# Mutating an antibody against a RidA family protein

The target is a RidA family protein, or one domain of it: MRRTVSTDRAPRPVGQYSQAIVAGGFVFVSGQLGIDPDTGELEDGVARQVERALLNVKAILEAAGSSLDRVVKVTAFLASSELYAEFNEAYSRFFGRDPPARSVAFCSLPRGALVEVEAIALARV

The site is a largely helical surface, with adjoining loops, that mixes charged and hydrophobic side chains.

The binder is an antibody Fv, starting as: VH: EVQLVESGAEVKKPGSSVKVSCKASGYTDDMYYIHWVRQAPGQGLEWMGGINVYNGLTYYAQKFQGRVTITADESTSTAYMELSSLRSEDTAVYYCAREPLTRSGILDVWGQGTTVTVSS VL: QSALTQPASVSGSLGQSVTISCTGTSSDVGRLRSVSWYQQHPGKAPNLMIYETKRSSGVSNRFSGSKSGNTASLTISGLQAEDEADYYCSSYAGLSRVVFGGGTKLTVL

The two are predicted to dock like this:
Amino acid sequence: MRRTVSTDRAPRPVGQYSQAIVAGGFVFVSGQLGIDPDTGELEDGVARQVERALLNVKAILEAAGSSLDRVVKVTAFLASSELYAEFNEAYSRFFGRDPPARSVAFCSLPRGALVEVEAIALARV
Amino acid sequence: EVQLVESGAEVKKPGSSVKVSCKASGYTDDMYYIHWVRQAPGQGLEWMGGINVYNGLTYYAQKFQGRVTITADESTSTAYMELSSLRSEDTAVYYCAREPLTRSGILDVWGQGTTVTVSS
Amino acid sequence: QSALTQPASVSGSLGQSVTISCTGTSSDVGRLRSVSWYQQHPGKAPNLMIYETKRSSGVSNRFSGSKSGNTASLTISGLQAEDEADYYCSSYAGLSRVVFGGGTKLTVL
């Protein structure tokens, strides 16, 4: 059994994917760019894009009945290795005492984005 | 309409402590920092520290490390700043200010300020 | 820790323009990030005027912000008597720290 999650508080999908799927006791959040859901515009700079991407993840999780403190895995994609230090500083503001497991990869991103973030969280059961 | 309302003015003796409260109202977003900024008479703004209300993480200016404690009670939307071992140079107006998580370093809402006077 | 540098005072005549500078270092404070400008009238709390280059809600379009290199600028055009106040810049100093400039007293002549 699976459930599709949708919210206007995060950017609408621009292709054949859902913002998140709830299945098997987990919430699977699609990769989020640092796009402002109200304007559709990409934030300026990696720090602002990280903040916006994680707030988009937060909004999707809340629409699923979950929250940031229930995240168990984050996967981040950065446009280049030079961004890692600034990414890590901005990212660290969103997770505290028991941070989720994390992977970071470097690759080309759509729309000139500097960062993309996806997450897996515990669902409410 | 977001508002921050601080506790009333205080008069303290040297060596004592003060605890100032900052209650947020009219606010529906629970992702933010509360910062404490003081201003001595005729002086500029001085950042003391802050707290992420969501996860309880705190950060302190080095000058105040060991004398300041910042806490928050999410259930009452109230942050607190306690300054210990008060001296006459701690006489100042103490402001709380909100930093929304979306805009690092931007203090968009300020409390009215709490005057703390440390008598010699 | 490194401070942001502002002129101690600036002045301008009614209807003129003034610019207040805020210069950061390239050292431990880092580059200017998330620069904002606050107006403070005597006896009042600071009020956010500009964040980065955008005006805060309800702020007159006479106020504008810009940044070039390690210097941010607040420009106030069409000076009015009520613009006489203290102005502070701030920047994000990493690790959730905020740094204020020393403040600039604007006198309207």

All structures and binding outcomes here are computed predictions, not laboratory measurements. H: and L: mark the binder's heavy and light chains, and unprefixed residues belong to the target. Numbering is sequential along each chain. Each mutant is built on and compared with the incumbent, the best design so far.

## 1. H:L101P

H:Leu101 in CDR-H3 rests against Arg93 and Phe94. What does proline do here?

It is expected to enhance affinity greatly, and the mutant becomes the incumbent. H:Pro101 meets Leu55, which H:Thr102 releases. H:Tyr54 reaches Lys58, while light-chain bonds to Glu86 and Glu89 disappear. Proline may stiffen the loop in a favorable shape.

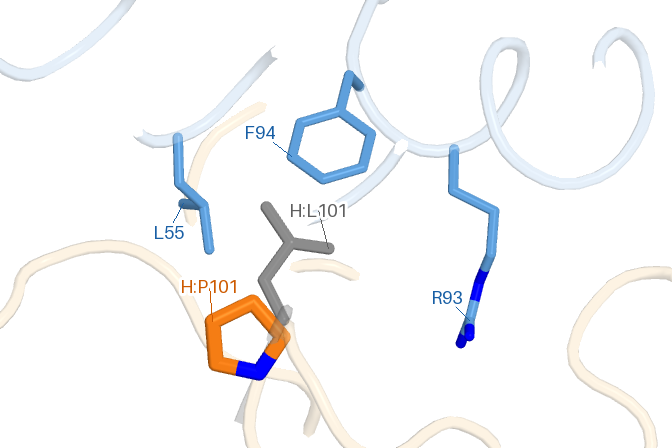
H:L101P, old side chain gray and new orange, with target Leu55, Arg93 and Phe94 in blue. Throughout, dashed lines are the polar contacts of just the one model drawn; a bond that most other predictions lack is treated as absent in the text.

## 2. H:Y33Q

In CDR-H1, H:Tyr33 lies against Arg93. How does glutamine compare?

By the model, this mutant is far less likely to bind. No reliable pose emerges. Glutamine probably cannot replace the flat surface a ring offers arginine.

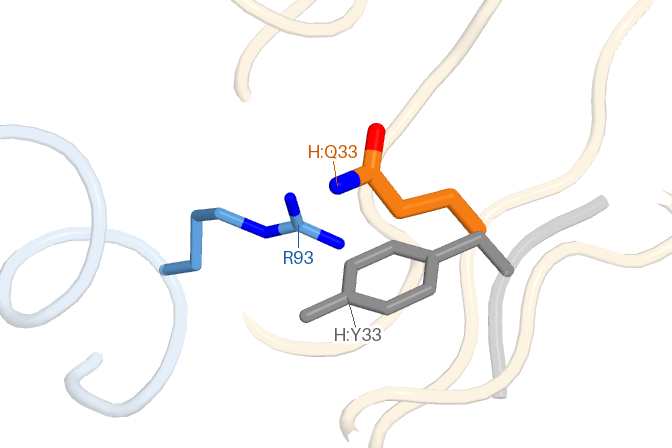
H:Y33Q beside Arg93.

## 3. H:T102V

H:Thr102 in CDR-H3 only grazes Arg48, Glu51, Arg52 and Leu55. What if its hydroxyl becomes a methyl?

Binding is predicted to be more likely, and valine is kept. It nestles against Glu43, Arg48, Glu51 and Arg52, and its backbone hydrogen-bonds to Glu51, although H:Pro101 loses Leu55 and L:Ser34 loses Arg48. The carbon stems of these charged target residues seem to suit a nonpolar neighbor.

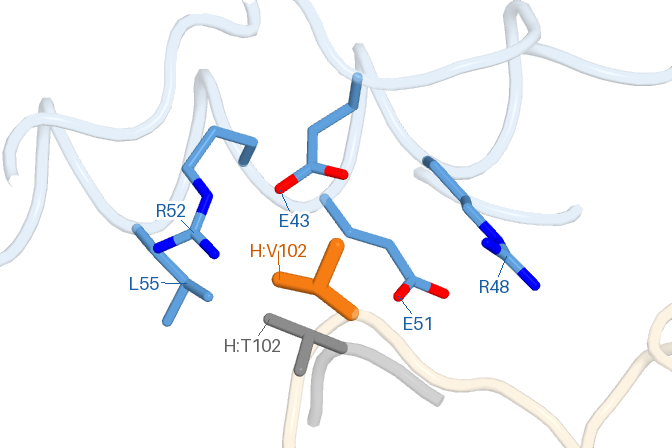
H:T102V among Glu43, Arg48, Glu51, Arg52 and Leu55.

## 4. H:E99R

H:Glu99 in CDR-H3 forms a salt bridge with Arg93. What follows from reversing its charge?

A large reduction in affinity is expected. The model cannot place the antibody with confidence, plausibly because repulsion replaces attraction.

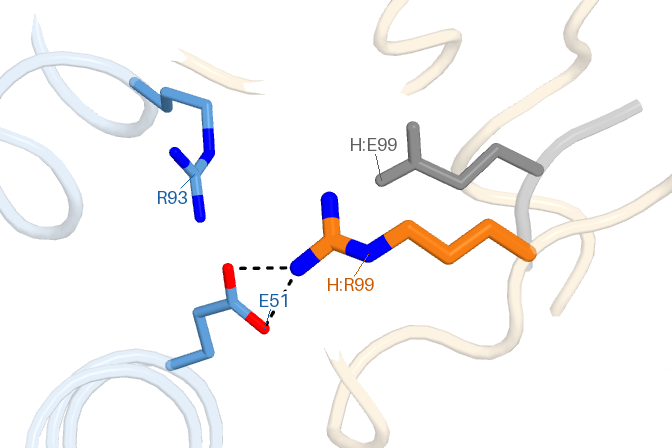
H:E99R with Glu51 and Arg93.

## 5. H:Y33I, H:V102T and L:G94S

H:Tyr33 touches Arg93, H:Val102 sits in the patch around Glu51, and L:Gly94 in CDR-L3 skims Glu89. How do isoleucine, threonine and serine fare?

Together they make binding much less likely, by the model. H:Ile33 hardly reaches Arg93, H:Thr102 shifts to Leu55, and L:Ser94 stays peripheral. CDR-H2 loses packing against Lys58, Arg93 and Gly96. Both heavy-chain mutations are suspects, but their shares cannot be separated.

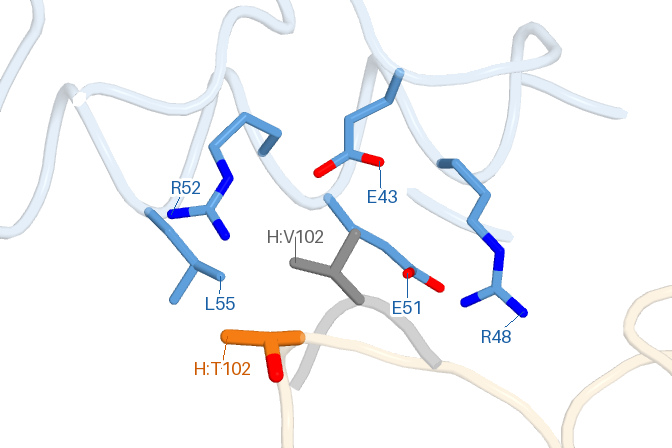
H:V102T with Glu43, Arg48, Glu51, Arg52 and Leu55.

## 6. H:D30E

H:Asp30 in CDR-H1 pairs with Lys58, near the like-charged Glu62. Does a longer acid matter?

The mutation is expected to reduce affinity. H:Glu30 holds no lasting contact, though the H:Asn55 backbone gains a hydrogen bond to Arg97. The salt bridge apparently depends on length as well as charge.

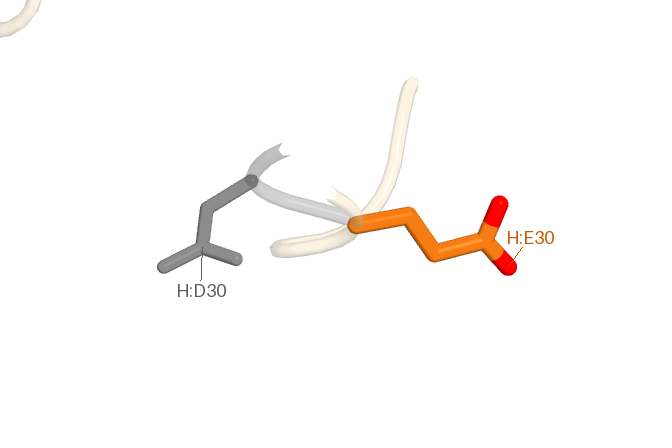
H:D30E, with the old binder laid onto the new pose and no target residue near enough to draw.

## 7. H:D30Y, H:Y33F and L:Y92L

H:Asp30 pairs with Lys58, while H:Tyr33 leans on Arg93 and L:Tyr92 in CDR-L3 hydrogen-bonds to it. What happens with tyrosine, phenylalanine and leucine, respectively?

The model finds binding far less likely and settles on no dependable pose. A charge and two original hydroxyls go at once, so no single loss takes the blame.

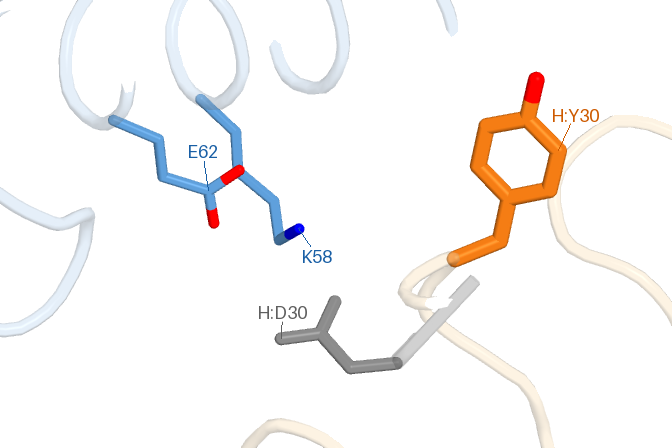
H:D30Y laid onto the incumbent's pose, near Lys58 and Glu62.

## 8. H:V102D

H:Val102 contacts Glu43, Arg48, Glu51 and Arg52. How does aspartate fare among these mixed charges?

Predicted affinity falls sharply, and the pose is uncertain. Despite the arginines, burying a carboxylate beside two glutamates is probably costly.

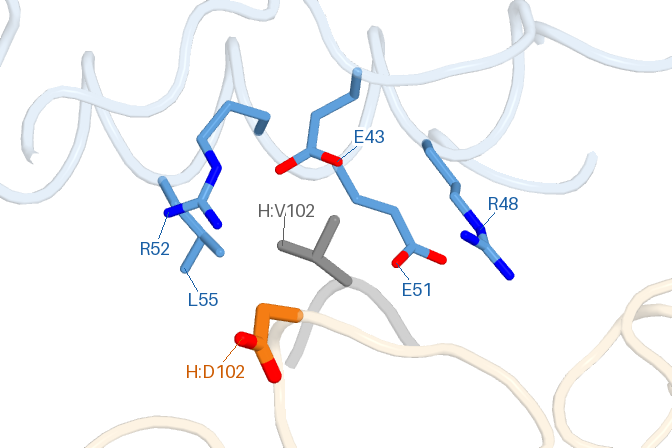
H:V102D laid onto the incumbent's pose, with Glu43, Arg48, Glu51, Arg52 and Leu55.

## 9. H:Y33A

The H:Tyr33 side chain supports Arg93. What comes of trimming it to alanine?

The mutant is much less likely to bind, by the model, and has no convincing placement. A methyl presumably leaves Arg93 unsupported.

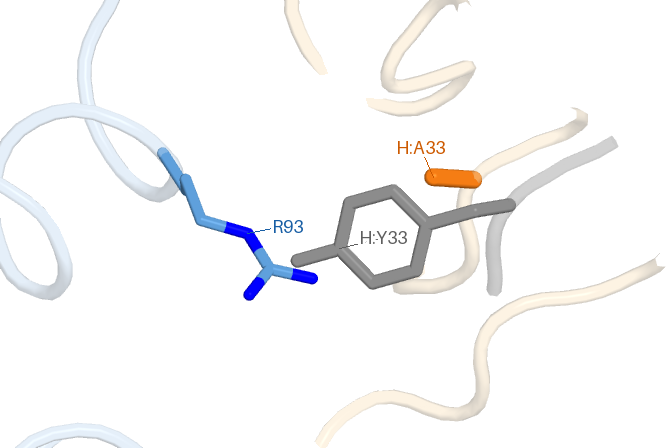
H:Y33A next to Arg93.

## 10. L:L95H

L:Leu95 in CDR-L3 presses against Glu89. What does histidine bring?

It is expected to reduce affinity. L:His95 keeps that contact and adds a backbone hydrogen bond, and L:Tyr92 gains contacts with Glu89 and Arg93. However, H:Leu57 leaves Arg93 and H:Val102 leaves Arg48, losses that may outweigh the gains.

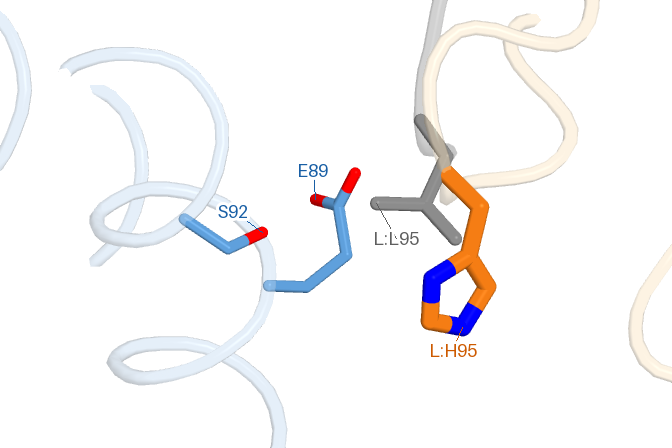
L:L95H with Glu89 and Ser92.

## 11. H:Y54D

H:Tyr54 in CDR-H2 lies across Lys58 and Leu68. What if a small acid replaces it?

Predicted affinity is about the same, so the incumbent stays. H:Asp54 scarcely meets Lys58, H:Asp30 gains a salt bridge to Arg9, and H:Glu99 nears the like-charged Glu51. Either the ring contributes little or the new bridge may compensate.

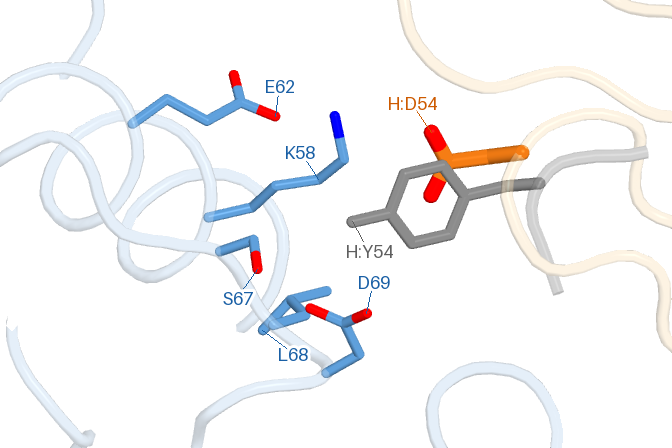
H:Y54D with Lys58, Glu62, Ser67, Leu68 and Asp69.

## 12. H:E99H

H:Glu99 offsets the charge of Arg93. Can histidine take its place?

Binding becomes far less likely, by the model, with no trustworthy pose. Histidine is mostly neutral, suggesting that losing the acid is costly even without charge reversal.

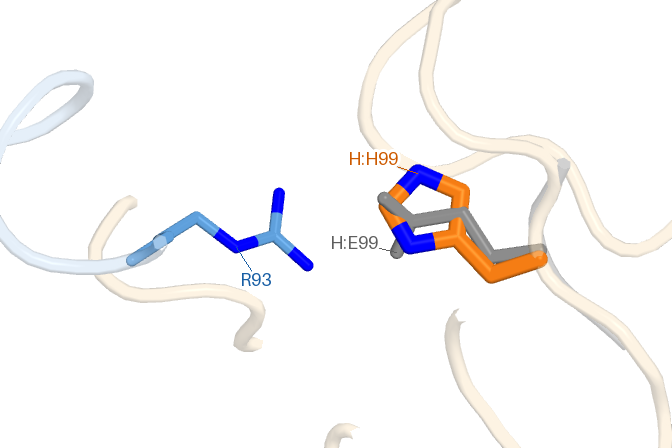
H:E99H laid onto the incumbent's pose, beside Arg93.

## 13. H:L57I, H:Y59F and H:S104N

In CDR-H2, H:Leu57 contacts Arg93 and Gly96, and H:Tyr59 brushes Ser92 and Arg93. H:Ser104 in CDR-H3 hydrogen-bonds to Glu51 and Arg93. What do three conservative mutations add up to?

They are expected to enhance affinity, and all enter the incumbent. H:Ile57 lies along Phe94, Phe95 and Gly96, H:Phe59 covers Ser92 and Arg93, and H:Asn104 hydrogen-bonds to the Arg48 backbone. New hydrogen bonds also join H:Tyr33 to Glu51 and H:Asn55 to the Phe94 backbone. H:Tyr54 leaves Leu68, and H:Arg103 loses both its Glu43 salt bridge and its unfavorable closeness to Arg48. A snugger fit may explain the gain, which belongs to the set as a whole.

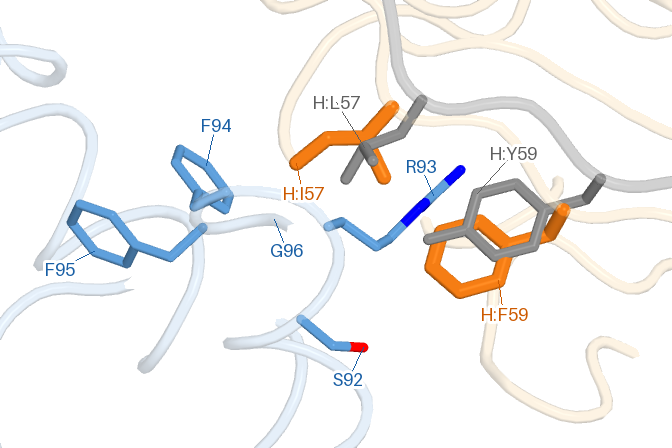
H:L57I and H:Y59F along Ser92, Arg93, Phe94, Phe95 and Gly96.

## 14. H:N104Q, L:R31Y and L:R33E

H:Asn104 bonds to the Arg48 backbone. In CDR-L1, L:Arg31 forms a salt bridge with Glu86, and L:Arg33 with Glu86 and Glu89. How do glutamine, tyrosine and glutamate compare?

Expected affinity is greatly reduced, and the pose is unresolved. Removing two positive charges and facing acids with an acid is a likely cause, though no mutation is tested alone.

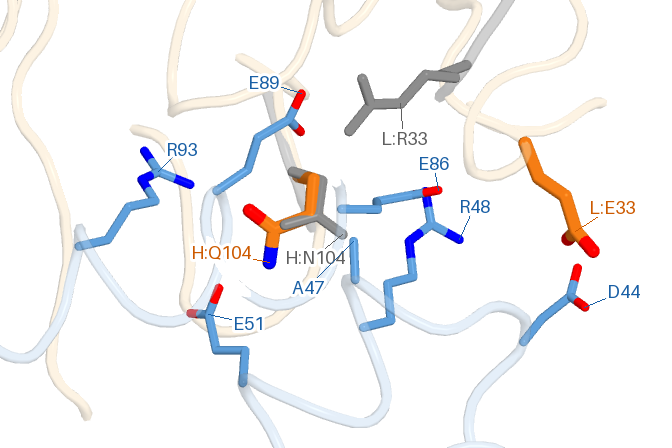
H:N104Q and L:R33E laid onto the incumbent's pose, with target residues including Arg48, Glu86 and Glu89.

## 15. H:D30W

H:Asp30 bridges to Lys58 but sits near Glu62. What does a bulky, neutral tryptophan change?

By the model, it makes binding much less likely. H:Trp30 rests on Arg9 instead, apparently a poor exchange for the salt bridge.

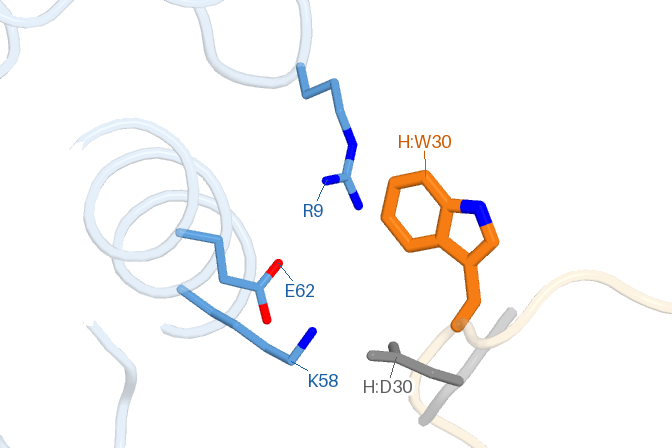
H:D30W with Arg9, Lys58 and Glu62.

## 16. L:L95K

L:Leu95 touches the acidic Glu89. What is the effect of a positive charge here?

The model rates this mutant less likely to bind. L:Lys95 touches Glu89 without forming a salt bridge, while H:Tyr54, H:Asn104 and L:Tyr92 add contacts with Leu68, Arg48 and Arg93, respectively. These contacts do not explain the decline.

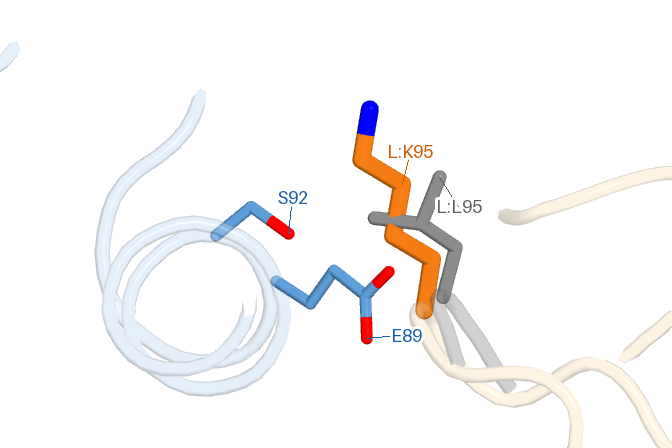
L:L95K near Glu89 and Ser92.

## 17. H:N55S

H:Asn55 in CDR-H2 hydrogen-bonds to the backbones of Arg93 and Phe94. How does the shorter serine do?

It is expected to reduce affinity sharply. H:Ser55 keeps only the Arg93 bond. H:Met31 trades Lys58 for Glu51, H:Tyr54 regains Leu68, and H:Phe59 and L:Tyr92 lose their hold on Arg93. The amide may anchor the surrounding interface.

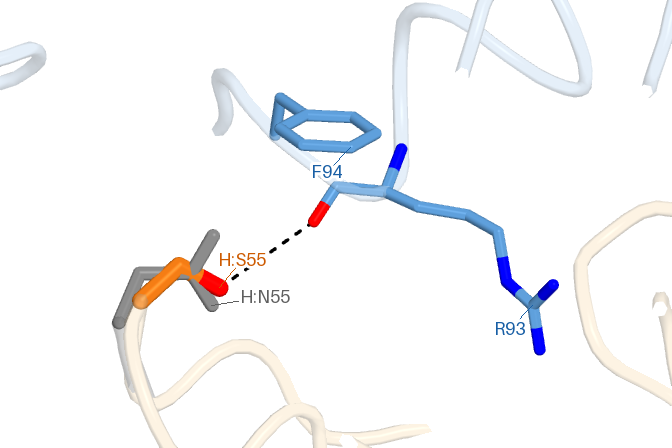
H:N55S beside Arg93 and Phe94.

## What the target wants

Mutant 13 is the best overall. It carries H:L57I, H:Y59F, H:L101P, H:T102V and H:S104N, and is predicted to be far more likely to bind than the start.

Its sequence is: VH: EVQLVESGAEVKKPGSSVKVSCKASGYTDDMYYIHWVRQAPGQGLEWMGGINVYNGITFYAQKFQGRVTITADESTSTAYMELSSLRSEDTAVYYCAREPPVRNGILDVWGQGTTVTVSS VL: QSALTQPASVSGSLGQSVTISCTGTSSDVGRLRSVSWYQQHPGKAPNLMIYETKRSSGVSNRFSGSKSGNTASLTISGLQAEDEADYYCSSYAGLSRVVFGGGTKLTVL

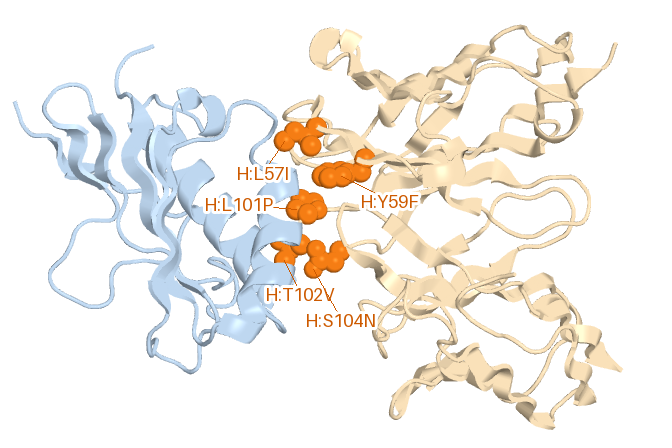
The final complex, target pale blue and binder pale orange, with side chains that differ from the start as orange spheres.

The predictions favor surrounding Arg93 with an acid at H:99, a tyrosine at H:33 and an amide at H:55 that bonds to the target backbone. They also favor proline at H:101, a small nonpolar side chain at H:102, a short acid facing Lys58 at H:30, and leucine over histidine or lysine at L:95. Hydrophobic H:Ile57 and H:Phe59, polar H:Asn104, and the CDR-L1 arginines facing Glu86 and Glu89 have support only from combined mutations.

In the model, H:54 tolerates aspartate. The changes to avoid are removing the ring at H:33, replacing the acids at H:30 or H:99, shortening H:Asn55, and putting an acid at H:102.